A surface crowded with arginines and lysines asks a binder to pair with long, flexible, positively charged side chains while also accommodating the aromatic rings, exposed backbone and glutamate among them. That was the problem at this site on a GIY-YIG domain-containing protein from Snodgrassella.

The target sequence: MVVVLSASILAALPSLPQADAGWAVYLLYCKNDAFYCGITNRPAQRWQAHCSGNGARYTRMYPPLQMRLVCVGITKAAAARCEYRLKRLKAADKAVLWQLLGDFLPNS

The starting design, a helical minibinder of 92 residues: SIRLITAEEAEDFAYDLVSDGMYEFESEIMSVPIGEAEARYEKVAAKAVEKIVEDGKKYFGERLSDKGEKDIRANAENFLARYFVIIMEDRQ

This is the structural model for those sequences.
Amino acid sequence: MVVVLSASILAALPSLPQADAGWAVYLLYCKNDAFYCGITNRPAQRWQAHCSGNGARYTRMYPPLQMRLVCVGITKAAAARCEYRLKRLKAADKAVLWQLLGDFLPNS
Amino acid sequence: SIRLITAEEAEDFAYDLVSDGMYEFESEIMSVPIGEAEARYEKVAAKAVEKIVEDGKKYFGERLSDKGEKDIRANAENFLARYFVIIMEDRQ
Repeated sequence: MVVVLSASILAALPSLPQADAGWAVYLLYCKNDAFYCGITNRPAQRWQAHCSGNGARYTRMYPPLQMRLVCVGITKAAAARCEYRLKRLKAADKAVLWQLLGDFLPNS
Repeated sequence: SIRLITAEEAEDFAYDLVSDGMYEFESEIMSVPIGEAEARYEKVAAKAVEKIVEDGKKYFGERLSDKGEKDIRANAENFLARYFVIIMEDRQ
């Protein structure tokens, strides 16, 4: 099966290689059936913080069920740009993107 | 014997609070004509940074050193500035 990414998803993704990369863009699937988009240079620690209620206010109100990484190995500036645009995607486009990603497994 | 927050914890805290308020921040910037956006940004960002620092003092208590406070402030300023640039790019 071939999955076609929408123009909105493609526009949100980084388009160029980035120097001094260490940042990731991630999605959390939360208990309210919605997605939280964030950035980090330490995904395992951020996942743990969100799960234990030491993350963003949104994920304290709607605890996360799973995390998936959208991009890794990019600059902080590129991550922020991607995050900003991903946050503005329609819910259906976020769901399509989510289905294309694999679960983050911090202990492996 | 109190473990002070790390630079990473300060960065994460600042990011989380900026992110929590990002739609409100964007709305404030977009509420004025484009030629007035920078002035509005400076005012709104300054208030947001001071609130984030105050929240950090409350959240971390004794774990927040002078360095930790400076780290929270610098990171909040940096994240808000990055988002302002992106908002203005998309506004044109």

Every structure and outcome here came from a structural model, so treat them as plausible predictions that no experiment has checked. Each candidate was built on the best design so far, the baseline, and compared with it.

The first candidate carried D90E, in helix 3, where the binder's Asp90 formed a salt bridge with the target's Arg85. It ranked better and became the baseline. Glu90 kept the bridge and also rested against the target's Tyr84, so the extra methylene probably supplied some nonpolar contact without sacrificing the charge pair.

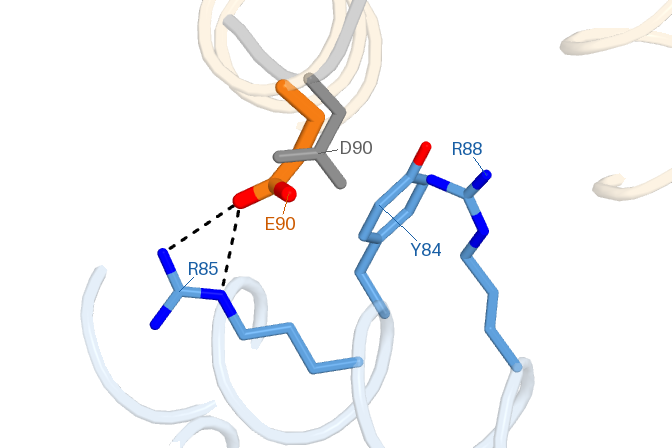
D90E beside the target's Tyr84, Arg85 and Arg88, with the old side chain in gray, the new one in orange and target residues in blue. Dashes in these pictures mark polar contacts in a single prediction; some don't hold up in repeat predictions, and the text doesn't count them.

Next came E8N and S19Q together, in helix 1. Glu8 had lain against the target's Arg42, while Ser19 hydrogen-bonded to its Tyr36 and Lys87. The pair was predicted to be helpful, and both were carried forward. Asn8 still touched Arg42, and Gln19 bonded only to Lys87. The binder also shifted on the target, and its Tyr23 lost a hydrogen bond to the Lys87 backbone. These contacts did not explain the gain, and neither mutation could be credited alone.

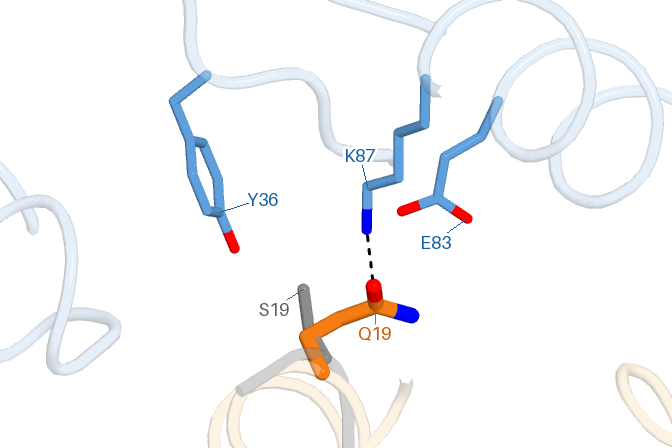
S19Q near the target's Tyr36, Glu83 and Lys87, with the old binder superimposed on the new pose.

D12A removed a helix 1 carboxylate that had paired with the target's Arg42, from a side chain that also touched its Arg46. By the model, this candidate was far less likely to bind, and it was dropped. The binder could no longer be placed reliably, so there were no new contacts to read. The likely inference was that an acid between those arginines helped anchor the helix.

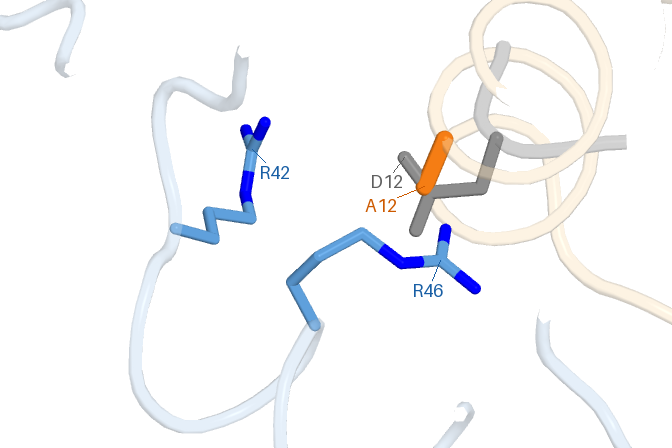
D12A with the target's Arg42 and Arg46.

Another candidate combined E26A in helix 1 with E38R in helix 2. Glu26 had leaned on the target's Tyr84, hydrogen-bonded to it and formed a salt bridge with its Arg88, whereas Glu38 had no lasting contact. The ranking hardly moved, so the baseline stayed. Ala26 only grazed Tyr84, Arg38 found no partner, and the binder's Tyr83 no longer pressed against the target's Glu83. Perhaps the polar contacts of Glu26 earned little more than they cost in lost hydration, although compensation by E38R could not be excluded.

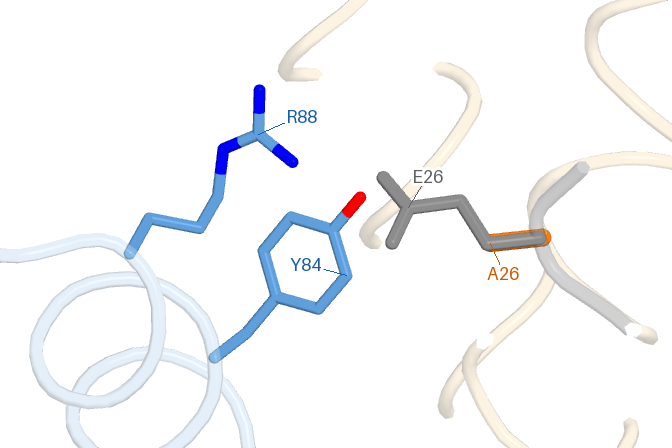
E26A with the target's Tyr84 and Arg88.

D12E kept the charge but lengthened the helix 1 side chain that bridged to the target's Arg42 and lay against its Arg46. It ranked worse and was set aside. Glu12 hardly reached either arginine, and the binder's Tyr83 again lost its close fit against the target's Glu83. Taken with the alanine result, this suggested that the site needed a carboxylate held at aspartate's particular distance from the backbone.

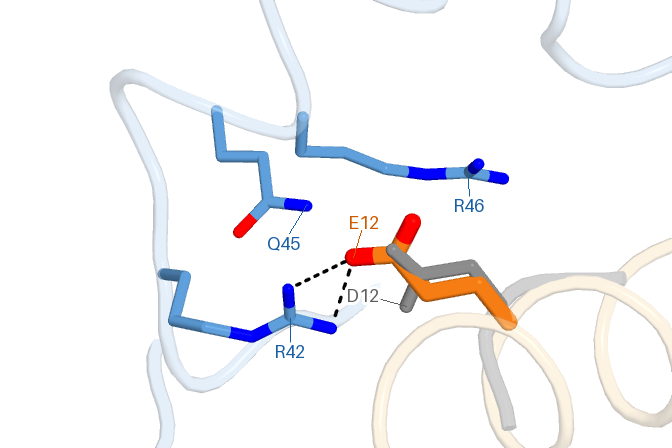
D12E among the target's Arg42, Gln45 and Arg46.

F84L and V85Y altered neighboring residues in helix 3, neither in regular contact with the target. They were predicted to be harmless but no improvement, and were not kept. Leu84 and Tyr85 of the binder also stayed out of the interface, which probably accounted for the result. Elsewhere, Glu90 settled against the target's Arg85, while Tyr83 lost its packing with the target's Glu83.

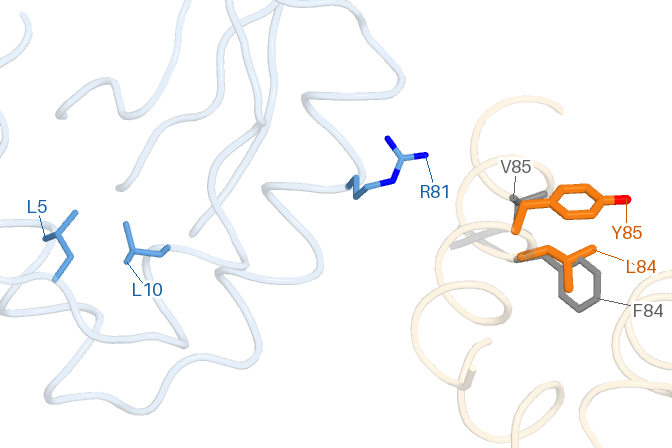
F84L and V85Y with the target's Leu5, Leu10 and Arg81.

R82I, also in helix 3, replaced an arginine that touched the target's Ala77 and sat close to its Lys76. The model made this candidate more likely to bind, and it became the baseline. Ile82 nestled against Lys76, and the binder's Phe79 gained contact with the target's Trp23. The mutation plausibly relieved repulsion between positive charges while offering a nonpolar surface to the lysine, whose side chain is mostly hydrocarbon.

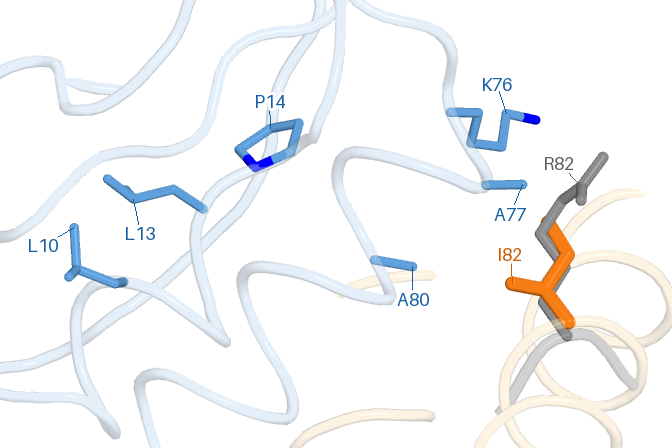
R82I with nearby target residues, including Lys76, Ala77 and Ala80.

Y15F and Q19R were then tried together in helix 1. Tyr15 had rested on the target's Ile39 and hydrogen-bonded to both that residue's backbone and the target's Glu83, while Gln19 bonded to its Lys87. The candidate ranked far worse and was discarded. Phe15 lay against the target's Gly38 and Ile39 with no hydrogen bonds. Arg19 reached the target's Tyr36, Cys37 backbone and Glu83, and made a backbone hydrogen bond with Lys87, but also brought its positive charge near that lysine. The binder's Phe79 left Trp23 on the target, and Tyr83 gained contact with the target's Tyr84. The missing hydroxyl, the repulsion or both could have been responsible.

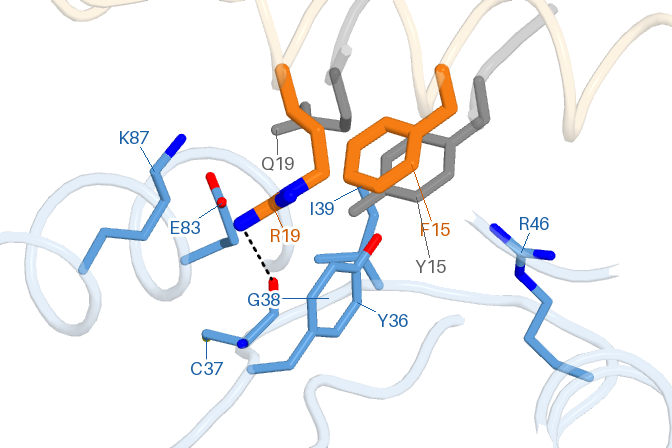
Y15F and Q19R with target residues including Tyr36, Cys37, Ile39, Glu83 and Lys87.

Q19H was paired with N75E, changing the glutamine bonded to the target's Lys87 and a helix 3 asparagine that just brushed its Lys76. The result was level with the baseline, which was retained. His19 touched the target's Tyr36 and hydrogen-bonded to its Cys37 backbone, Glu83 and Lys87. Glu75 formed a salt bridge with Lys76, and the binder's Glu11 gained a bond to the target's Asn41. The richer network may simply have replaced equally good bonds to water.

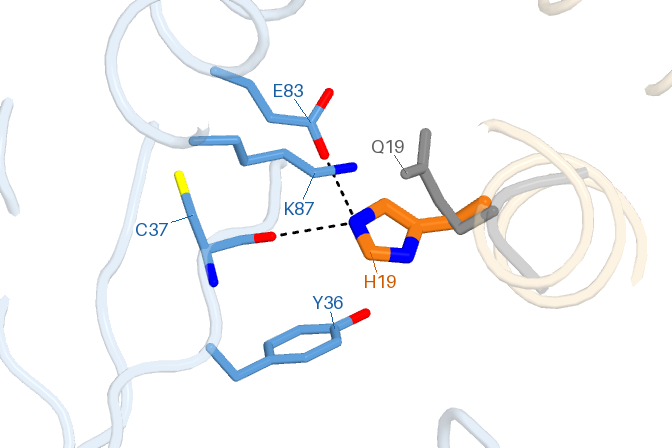
Q19H with the target's Tyr36, Cys37, Glu83 and Lys87.

Y15F appeared again, now with E26D. Tyr15 had bonded to the target's Ile39 backbone and Glu83, and Glu26 had engaged its Tyr84 and Arg88. This combination was predicted to be very harmful and was not adopted. Asp26 preserved the contacts of the glutamate, and the binder's Tyr23 picked up the target's Lys87, but Phe15 kept only its nonpolar contact with Ile39. Loss of the hydroxyl was therefore the likeliest cause in both Y15F candidates, although that mutation was never tested alone.

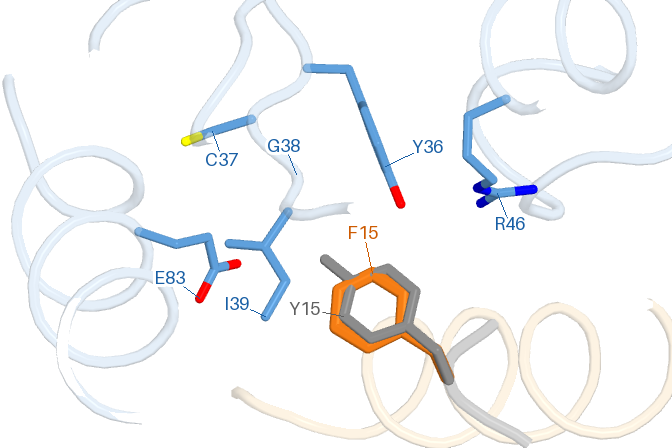
Y15F with target residues including Gly38, Ile39 and Glu83.

Y83H put a smaller ring in helix 3, where the binder's Tyr83 covered the target's Ala80 and hydrogen-bonded to its Glu83. The model rated it less likely to bind, so tyrosine stayed. His83 made only glancing contact with either residue. Histidine can form hydrogen bonds too, but it was probably too short to span this gap.

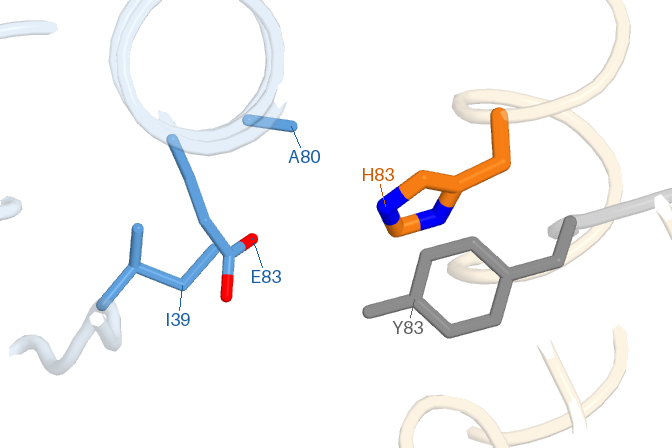
Y83H with the target's Ile39, Ala80 and Glu83.

N8D placed a negative charge early in helix 1, where Asn8 lay alongside the target's Arg42. It ranked about the same and was not carried forward. Asp8 held that contact and added a salt bridge. Since the binder's Glu11 and Asp12 already paired with Arg42, another acid may have had little to offer.

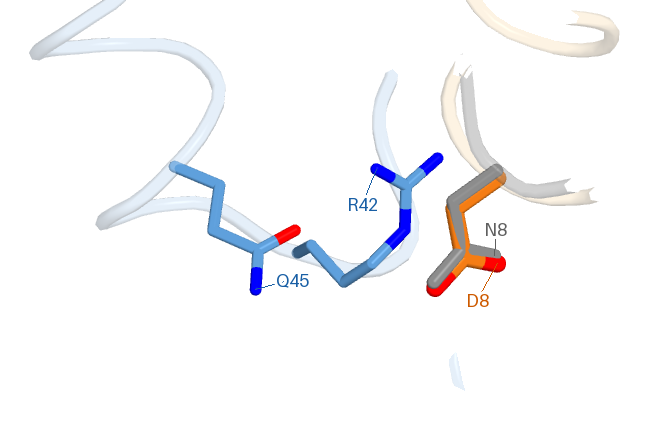
N8D beside the target's Arg42 and Gln45.

With L17E, an acid replaced a helix 1 leucine that had no persistent contact with the target. The predicted effect was neutral, leaving the baseline in place. Glu17 did not engage the target either, suggesting that negative charge without a partner was of little use, even near so basic a surface.

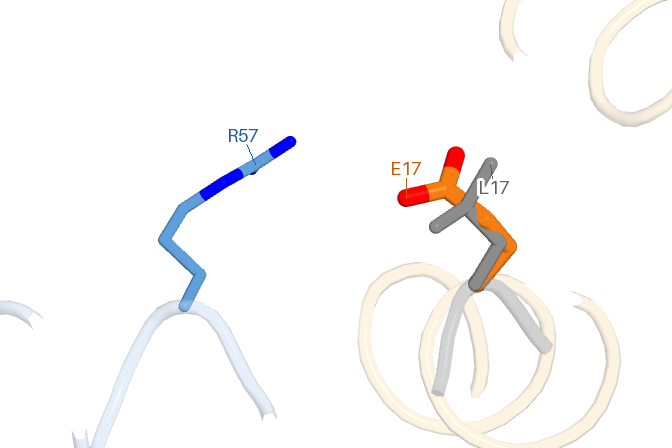
L17E with the target's Arg57.

E11D shortened a helix 1 glutamate that lay against the target's Trp23 and bridged its Arg42 and Lys76. By the model, binding was about as likely as before, and Glu11 stayed. Asp11 kept only the Arg42 bridge, and the binder's Phe79 lost Trp23, while its Asn8 gained a hydrogen bond to Arg42. That bond may have offset the losses, or the lost contacts may have been minor.

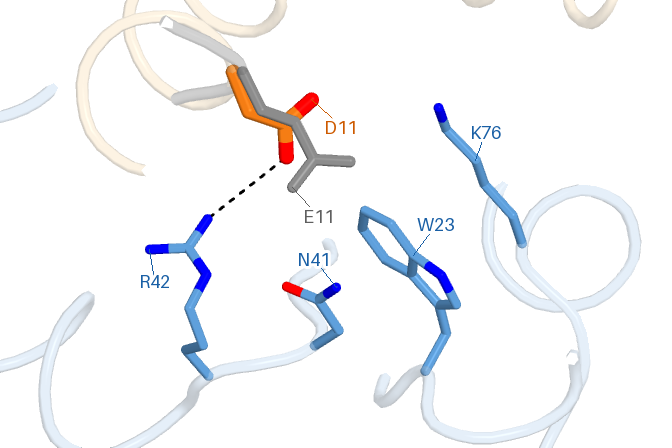
E11D among the target's Trp23, Asn41, Arg42 and Lys76.

Q19M exchanged the amide bonded to the target's Lys87 for a nonpolar side chain of similar length. It made no real difference to the ranking and was not kept. Met19 only skimmed the target's Glu83 and Lys87. The hydrogen bond from this position thus seemed dispensable, and was unlikely to explain the earlier gain from E8N with S19Q.

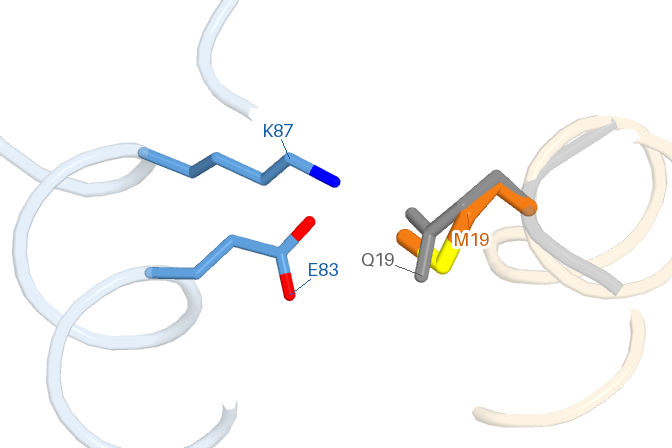
Q19M near the target's Glu83 and Lys87, with the old binder superimposed on the new pose.

I87F introduced an aromatic ring in helix 3, where Ile87 met the target's Tyr84. The mutation was predicted to be harmless, with no advantage over the baseline, which stood. Phe87 met the same tyrosine, so either hydrophobic side chain apparently served.

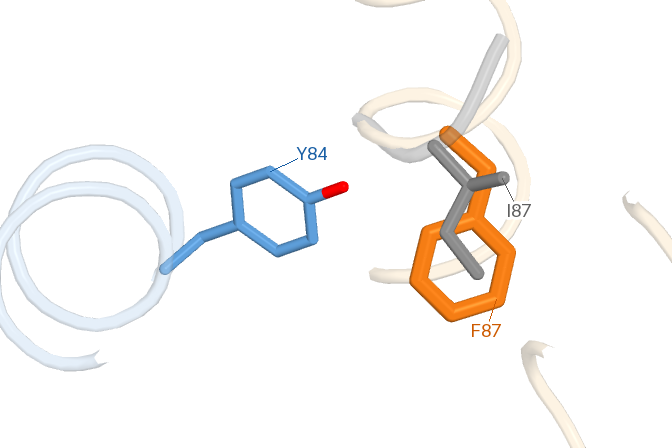
I87F with the target's Tyr84.

K43E reversed the charge of a helix 2 lysine that lay outside the interface. Its ranking was essentially unchanged, and the lysine remained. Glu43 had no stable partner on the target either, and was presumably too distant for its charge to matter.

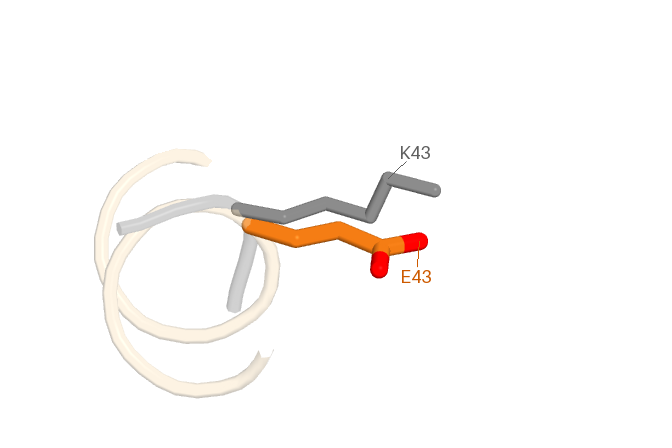
K43E, with no target residue near enough to be shown.

The best design overall was thus the one carrying D90E, E8N, S19Q and R82I. It ranked far better than the start, and its interface was predicted with confidence.

Its sequence: SIRLITANEAEDFAYDLVQDGMYEFESEIMSVPIGEAEARYEKVAAKAVEKIVEDGKKYFGERLSDKGEKDIRANAENFLAIYFVIIMEERQ

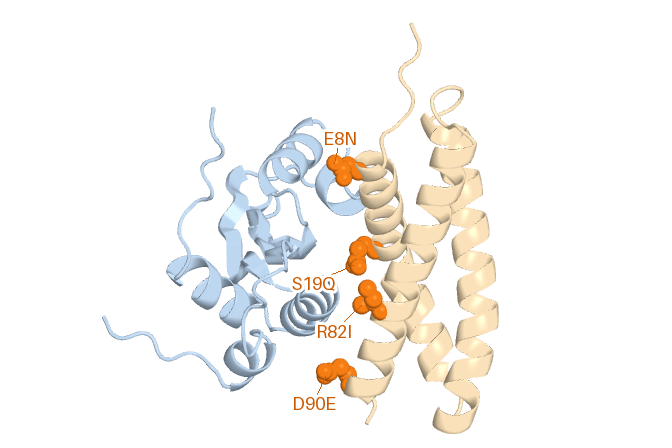
The final complex, with the target in pale blue, the binder in pale orange and the side chains that differ from the start as orange spheres.

The predictions favored an interface carried by helices 1 and 3, with a few precisely placed polar groups. These were aspartate at binder position 12 for the target's Arg42, tyrosine at 83 for its Ala80 and Glu83 and, on less direct evidence, tyrosine at 15 for its Ile39 backbone and Glu83. They also preferred isoleucine to arginine at 82, beside the target's Lys76, and glutamate to aspartate at 90, against its Tyr84 and Arg85. Asn8 and Gln19 were favored as a pair. The binder's Asp16, Asp20, Phe79, Ile86 and Glu89 contributed contacts too, but were never varied.

Positions 8, 11, 19, 26 and 87 each tolerated some substitution, and neither extra salt bridges nor mutations away from the interface brought a clear predicted gain. The things to avoid, by the model, were removing or lengthening the acid at 12, shortening the aromatic side chain at 83 and, probably, losing the hydroxyl at 15 or placing a positive charge next to the target's lysines.